# Mutating a minibinder against an HxlR family regulator

The target was an HxlR family transcriptional regulator from Microbacteriaceae.

Target sequence: MTITDASARRPATPADLSDTAAGFDACDAPPACDVENSEARIVRDLLSRVGDKWSLLVIRMLHEHAMRFTELHRSIDGISHRMLTQTLRNLERDGLVSRTSYPEIPPRVEYAATDLGRSLALPVLGLVEWASANHASITSARDAFDAARD

Starting binder sequence: PSKAEIIVLLMLPLIEKIEDEEVRRELRRMAERLYRKIKKSGSDDEAFRKHLDDMAEISRLIIEEYKKQAERQ

The two are predicted to dock like this:
């Protein structure tokens, strides 16, 4: 909340009278910013996962049973070691994949999809349906845009 | 694997949780057939161009079945 009052109209003579925020009534008392910033950032990150080919494929490969890194790397043609490392780190951070270290010598580490991670499949199918249902409208808009630029 | 392949692979576990046995069996058959067609495509563009309608139809049926199951709770 900018804290205070939504009062910011326009100042009159010198603007200095609004001793705090400048004179906009732009302050529709916004909610507590720290919580909203954190929630908004989380939502943006999760939306990025829905569009990320490697994240979806990793979640799919881990759907039915846990796998070690090397097993997963072999099962995904074309993914680099670095990309798989980053993908798993991101998915673990978002709670979509879990990582378990078993106390062996050397330690055995396995990854698995969580219930949250498995739940992303249905939204992805919804996007496919939306794209198909709206394909003609999108094509028309793109054609109009492209024609205007030429 | 192409994005079209990944989409159909995501369908399979969802289909297996459908409670209606007859619907589950039919959707599994449809998805497996679609997957084979997509794997024969030479590119991701060809797969989407030829099979988007089937992908969308199966997606819609899965989503509708999940809505029915959620309403029965």
């Amino acid at each position: 909340m900018t804290i205070t009052d939504a009062s910011a109209r326009r100042p009159a003579t010198p603007a200095d009278l609004s001793d705090t925020a400048a004179g906009f009534d732009a302050c529709d008392a916004p909610p507590a910013c720290d919580v909203e910033n954190s929630e908004a950032r989380i939502v943006r990150d999760l939306l990025s996962r829905v569009g990320d080919k490697w994240s979806l494929l990793v979640i799919r490969m881990l759907h039915e049973h846990a796998m070690r890194f090397t097993e997963l790397h072999r099962s995904i043609d074309g993914i680099s070691h670095r990309m798989l490392t980053q993908t798993l780190r991101n998915l673990e951070r978002d709670g979509l994949v879990s990582r378990t270290s078993y106390p062996e010598i050397p330690p055995r580490v396995e990854y698995a999809a969580t219930d949250l991670g498995r739940s992303l499949a249905l939204p992805v199918l919804g996007l496919v349906e939306w794209a198909s249902a709206n394909h003609a409208s999108i094509t028309s808009a793109r054609d109009a845009f492209d024609a205007a630029r030429d | 694997p192409s994005k079209a392949e990944i989409i159909v692979l995501l369908m399979l576990p969802l289909i297996e949780k459908i409670e209606d046995e007859e619907v589950r069996r039919e959707l599994r058959r449809m998805a497996e057939r679609l997957y084979r067609k997509i794997k024969k495509s030479g590119s991701d563009d060809e797969a989407f161009r030829k099979h988007l309608d089937d992908m969308a139809e199966i997606s819609r049926l899965i989503i509708e079945e999940y809505k029915k199951q959620a309403e029965r709770q």

All structures and binding outcomes described here were computed, and none was measured.

## 1. L10A and I63L

The first candidate combined L10A in helix 1 with I63L in helix 3, and it came out behind the starting design in the prediction. Binder Leu10 had rested against target Arg60, Ala121 and Val124, whereas alanine contacted only target Leu56. At binder position 63, leucine met target Leu122 and Leu125 just as isoleucine had.

The loss of hydrophobic bulk at position 10 was the likelier cause, although the paired mutations could not be judged separately. The starting design remained the baseline.

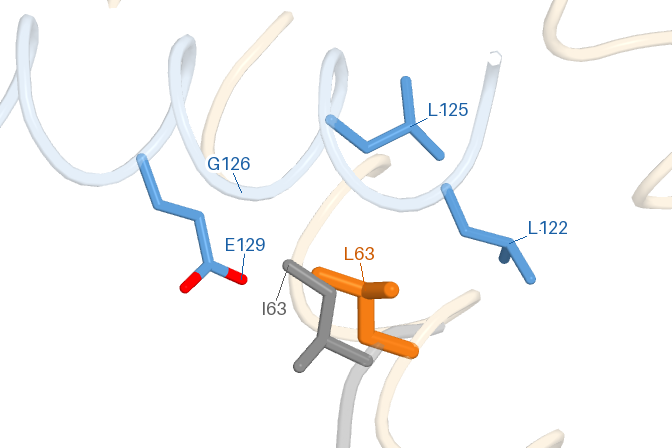
The binder's I63L mutation near target Leu122, Leu125, Gly126 and Glu129, with the old side chain in gray, the new one in orange and target residues in blue. Dashes in these pictures mark polar contacts in a single prediction; the text goes by what most predictions agree on, which may be fewer bonds.

## 2. A56G

The mutation A56G, in helix 3, was predicted to boost binding. Alanine had only grazed target Val128, Glu129 and Ser132, and glycine did the same. The gains appeared elsewhere: binder Leu10 now reached target Leu56, and binder Leu52 reached target His135.

Glycine usually costs a helix some stability, but removing a methyl group here may have let the binder settle more snugly against the target. This candidate became the baseline.

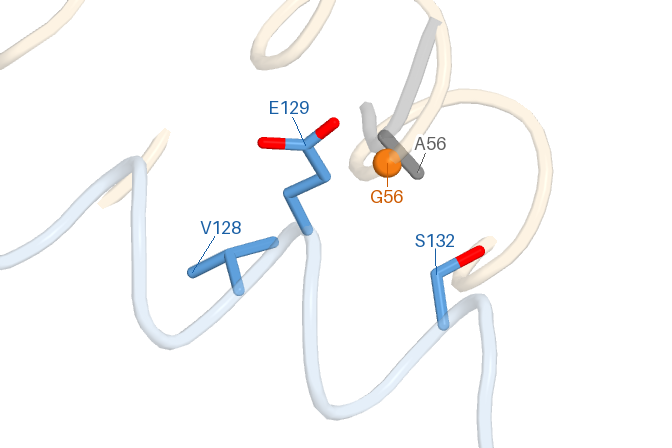
The binder's A56G mutation opposite target Val128, Glu129 and Ser132.

## 3. G56L

With G56L at the same position, predicted affinity was far lower than for the baseline. Leucine pressed against target Val128, Glu129 and Ser132, and binder Arg60 formed a salt bridge with target Glu129. However, binder Leu52 lost its packing against target Ser132 and His135, and binder Ser59 parted from target Leu125.

The larger side chain probably acted as a wedge, making its own contacts at its neighbors' expense. That reading fitted the predicted order of glycine, then alanine, then leucine. Gly56 was kept.

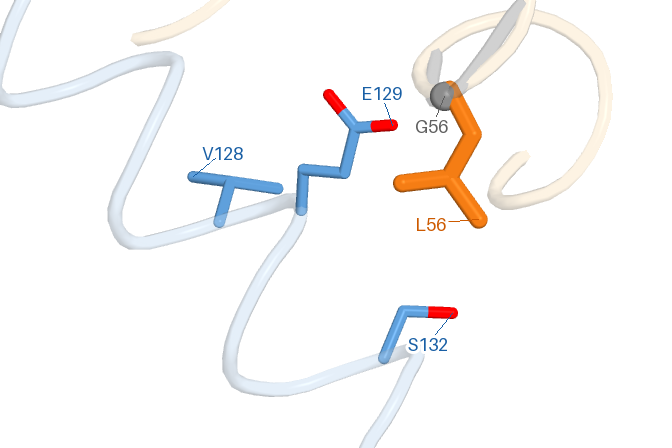
G56L beside target Val128, Glu129 and Ser132, with the old binder superimposed on the new pose.

## 4. L10W

Predicted binding was reduced by L10W in helix 1. In the baseline, Leu10 lay against target Leu56, Ala121 and Val124. Tryptophan kept the contacts with Leu56 and Ala121, added target Ile59, Arg60 and Leu120, and donated a hydrogen bond to the Leu56 backbone, but it lost Val124.

A wider set of contacts therefore did not guarantee a better fit. The rigid indole ring may have suited this largely aliphatic patch less well than leucine, which stayed in the baseline.

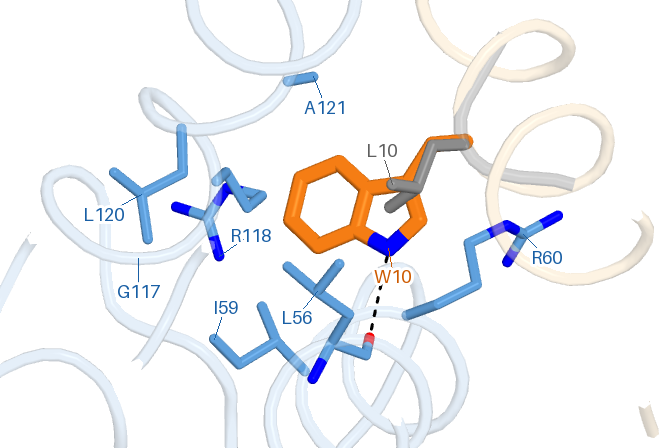
The binder's L10W mutation among target Leu56, Ile59, Arg60, Gly117, Arg118, Leu120 and Ala121.

## 5. K17E and Y66H

Pairing K17E in helix 1 with Y66H in helix 3 left predicted binding essentially unchanged. Binder Lys17 had no lasting contact with the target, and glutamate merely brushed target His63. Histidine at binder position 66 leaned on target Leu122, as tyrosine had.

The charge reversal was apparently too peripheral to matter, and either ring seemed able to cover Leu122. Neither mutation was carried forward.

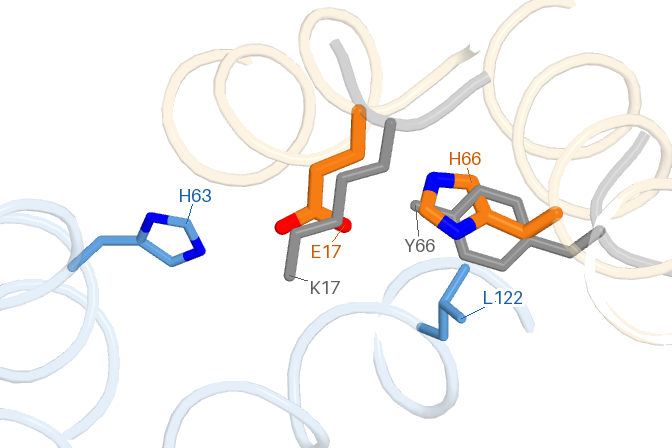
The binder's Y66H and K17E mutations with target His63 and Leu122.

## 6. I6Y and P13G

A candidate carrying I6Y and P13G, both in helix 1, came out far behind the baseline in the prediction. Binder Ile6 had nestled among target Lys53, Leu56 and Leu57, of which tyrosine retained only Leu57. Binder Pro13 had lain against target Arg60 and His63, while glycine made just a glancing contact with His63.

Tyrosine may have been the wrong shape for the space that isoleucine filled, and glycine offered nothing to replace the proline ring. Either loss could have driven the result, and both mutations were discarded.

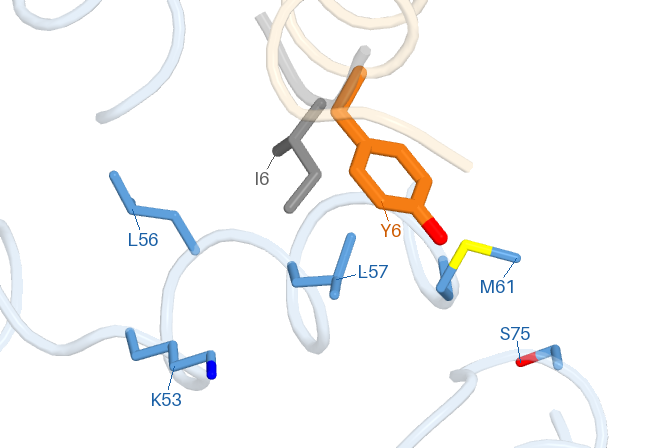
The binder's I6Y mutation near target Lys53, Leu56, Leu57, Met61 and Ser75.

## 7. D20N

The loop mutation D20N made no appreciable difference to predicted affinity. Neither aspartate nor asparagine engaged the target consistently, so removing the negative charge presumably changed little at the interface. The baseline kept Asp20.

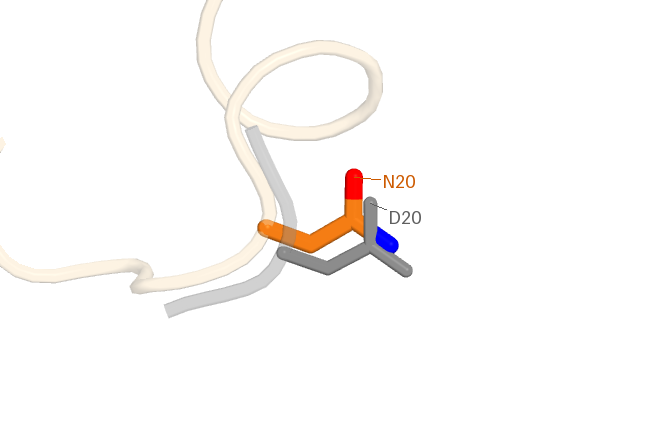
The binder's D20N mutation, with no target residue near enough to be drawn.

## 8. K67R

With K67R in helix 3, the candidate came out about level with the baseline in the prediction. The mutation preserved the positive charge, and arginine, like lysine, found no steady partner on the target. It was not adopted.

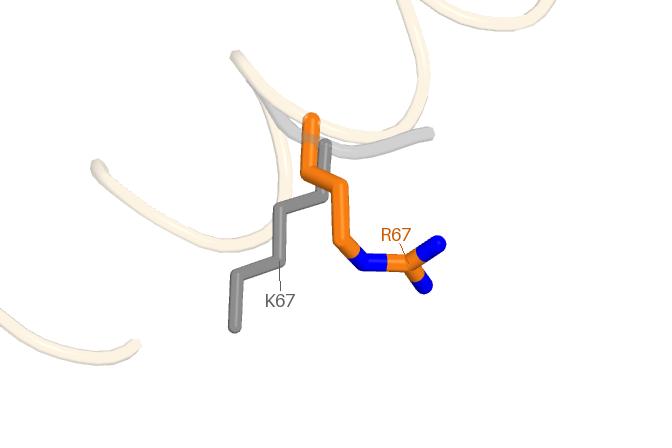
The binder's K67R mutation, with no target residue within drawing range.

## 9. P1S and S59T

Together, P1S at the N-terminus and S59T in helix 3 were predicted to diminish binding. Binder Pro1 had made a backbone hydrogen bond to target Lys53 and rested on target Leu57, and serine did neither. Threonine at binder position 59 kept the contact with target Leu125 and added Glu129. Meanwhile, binder Leu14 and Ile62 lost touch with target Leu125, and binder Tyr66 with target Leu122.

The released terminus could have been responsible, or threonine's extra methyl group could have disturbed the packing around Leu125. The baseline was retained.

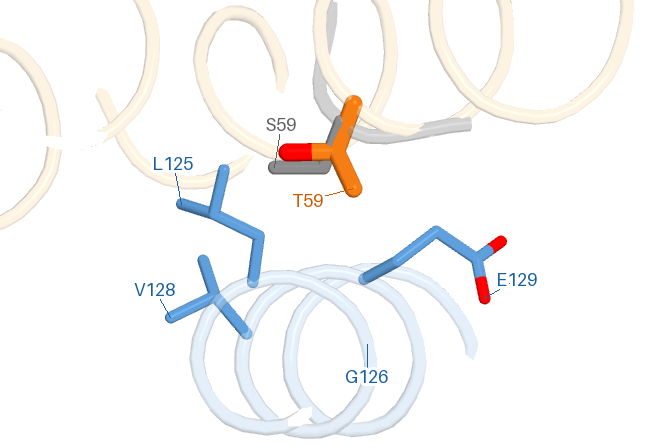
The binder's S59T mutation beside target Leu125, Gly126, Val128 and Glu129.

## 10. L14A and L52R

When L14A in helix 1 was combined with L52R in helix 3, predicted affinity was lower. Binder Leu14 had covered target Ala121, Leu122 and Leu125, whereas alanine only skimmed Leu125. Arginine at binder position 52 preserved leucine's backbone hydrogen bond to target Ser132 and its packing against Ser132 and His135, and added a hydrogen bond to His135. Binder Ser59 also gained contact with target Glu129.

Lost hydrophobic coverage was one plausible cause, and the cost of confining a flexible, charged arginine was another. Both mutations were dropped.

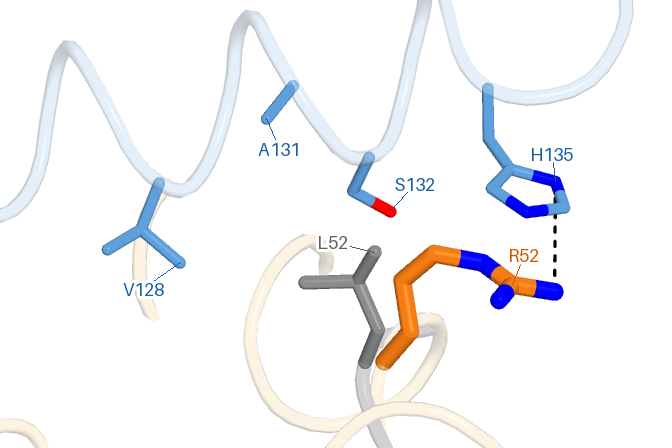
The binder's L52R mutation near target Val128, Ala131, Ser132 and His135.

## 11. M11V and I63N

This candidate joined M11V in helix 1 to I63N in helix 3, and its predicted binding was greatly reduced. Valine maintained methionine's contact with target Leu125. Asparagine, however, exchanged isoleucine's packing against Leu125 for a hydrogen bond to target Glu129. Binder Tyr66 also lost target Leu122, while binder Leu52 gained target Ala131.

A hydrogen bond that competes with water often fails to repay lost nonpolar packing. This cast suspicion on I63N, though the shorter, branched valine might also have contributed. The baseline stood.

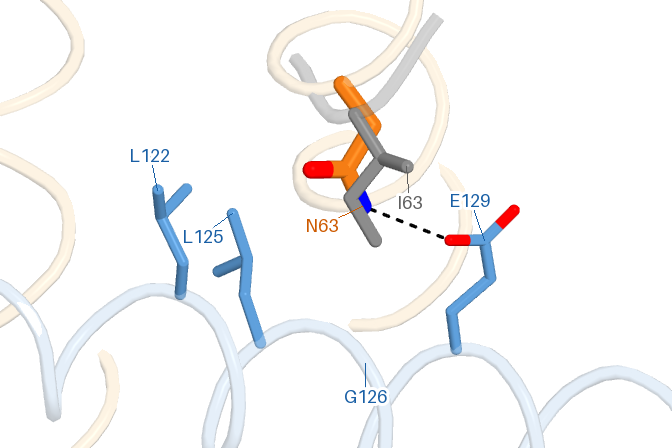
The binder's I63N mutation with target Leu122, Leu125, Gly126 and Glu129.

## 12. L14Q

The single mutation L14Q in helix 1 left predicted affinity about the same. Glutamine still lay against target Ala121 but gave up leucine's contacts with target Leu122 and Leu125.

The contacts did not explain this tolerance. The result did caution against blaming the outcome of candidate 10 solely on the loss of those leucine contacts. Binder Leu14 was retained.

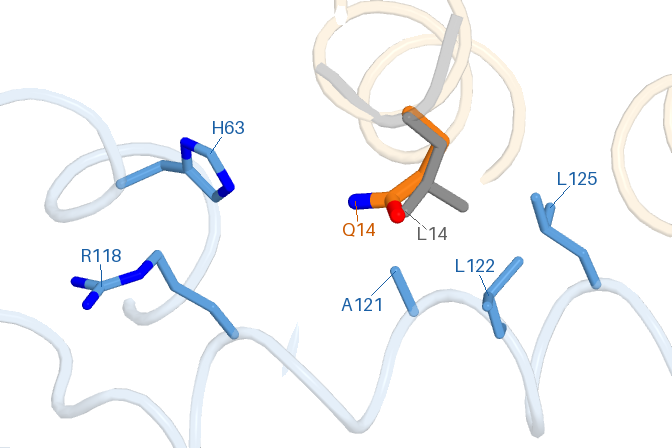
The binder's L14Q mutation among target His63, Arg118, Ala121, Leu122 and Leu125.

## 13. L9W and P13H

The helix 1 mutations L9W and P13H put the candidate behind the baseline in the prediction. Tryptophan preserved leucine's packing and backbone hydrogen bond with target Arg60, and also reached target Leu57. Histidine stayed against target His63 and hydrogen-bonded to it and to target Glu64, but lacked proline's contact with target Arg60. In addition, binder Leu10 lost target Leu56.

The bulkier residues may have shifted helix 1 enough to outweigh the new bonds. Neither was carried forward.

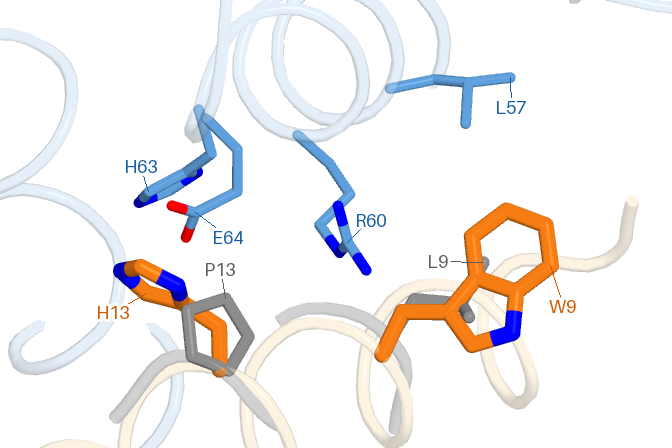
The binder's L9W and P13H mutations beside target Leu57, Arg60, His63 and Glu64.

## 14. P1V

Predicted binding was effectively unchanged by P1V at the N-terminus. Valine lost proline's backbone hydrogen bond to target Lys53 but remained against target Leu57.

The hydrogen bond thus seemed dispensable. If serine at this position had contributed to the outcome of candidate 9, the missing nonpolar contact was the more likely reason. Pro1 stayed in the baseline.

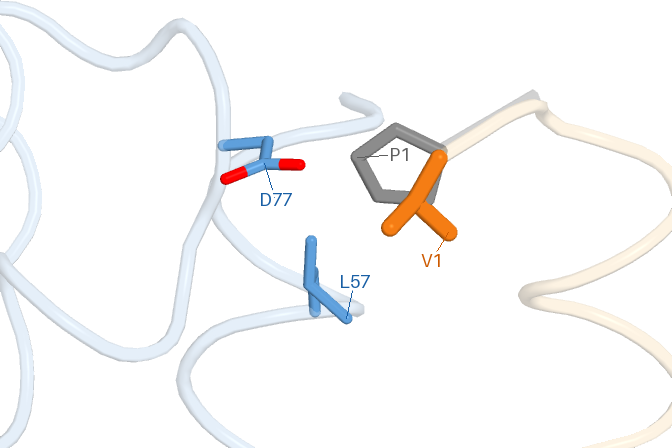
The binder's P1V mutation near target Leu57 and Asp77.

## 15. K3M and D44E

The combination of K3M in helix 1 and D44E in helix 3 improved predicted binding. Binder Lys3 had contacted only target Lys53, whereas methionine reached target Leu56 as well. Neither aspartate nor glutamate at binder position 44 had a persistent target contact.

Methionine plausibly helped by extending the hydrophobic surface and removing a positive charge next to Lys53. An indirect effect of glutamate, which favors helices more than aspartate does, could not be excluded. Both mutations entered the baseline.

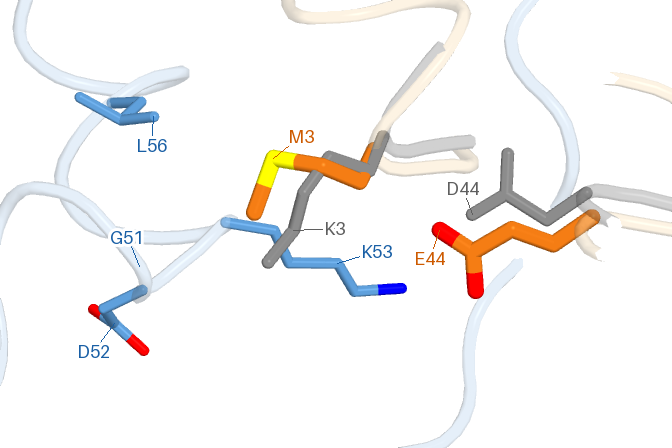
The binder's K3M and D44E mutations, shown with target Gly51, Asp52, Lys53 and Leu56.

## 16. E5R

Introducing E5R into helix 1 of the new baseline gave much the same predicted affinity. Neither glutamate nor arginine held a stable contact with the target, which probably explained why reversing the charge mattered so little. The mutation was not kept.

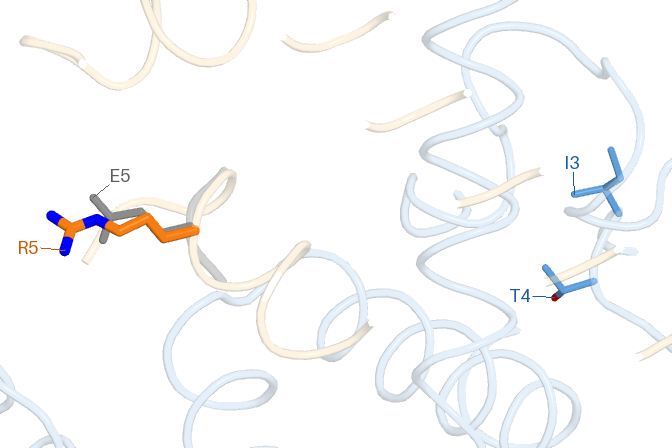
The binder's E5R mutation, shown with target Ile3 and Thr4.

## The resulting design

The best design overall was candidate 15, which carried A56G, K3M and D44E. It came out ahead of the starting design in the prediction, and its interface was modelled with confidence.

Final binder sequence: PSMAEIIVLLMLPLIEKIEDEEVRRELRRMAERLYRKIKKSGSEDEAFRKHLDDMGEISRLIIEEYKKQAERQ

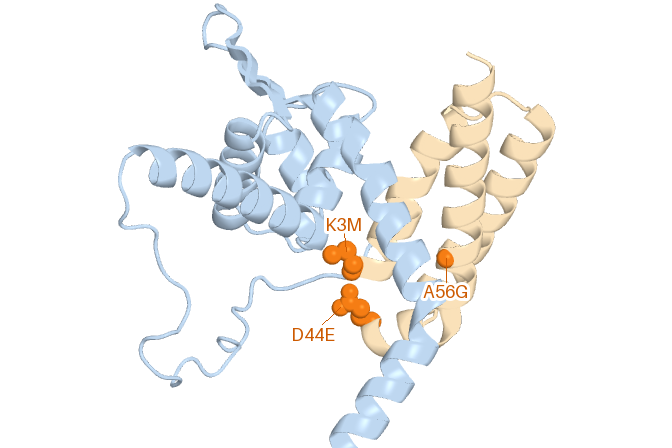
The whole final complex, with the target in pale blue, the binder in pale orange and side chains that differ from the start as orange spheres.

## What the predictions favored

The predictions favored a mostly hydrophobic face built from binder helices 1 and 3. On helix 1, Met3 and Ile6 met the target around Lys53 and Leu56, while Leu9 and Pro13 lay against target Arg60. Binder Ile7, Leu10, Met11 and Leu14 covered the nonpolar target stretch from Ala121 to Val128. Medium-sized nonpolar side chains suited this face, although position 14 tolerated glutamine. The N-terminus accepted either proline or valine against target Leu57.

On helix 3, the clearest preference was for minimal bulk at position 56, where glycine fared best. Around it, the favored design kept Leu52 against target Ser132 and His135, a small serine at position 59, and Ile62, Ile63 and Tyr66 over the patch formed by target Leu122 and Leu125.

The predictions argued directly against leucine at binder position 56 and tryptophan at position 10. Less certainly, because the mutations came in pairs, they disfavored large aromatics at positions 6 and 9, alanine at 10 and 14, replacement of Pro13, and a polar residue at 63. Single mutations away from the interface, at positions 5, 20 and 67, changed little, and new hydrogen bonds or salt bridges brought no predicted benefit in candidates that gave up existing packing.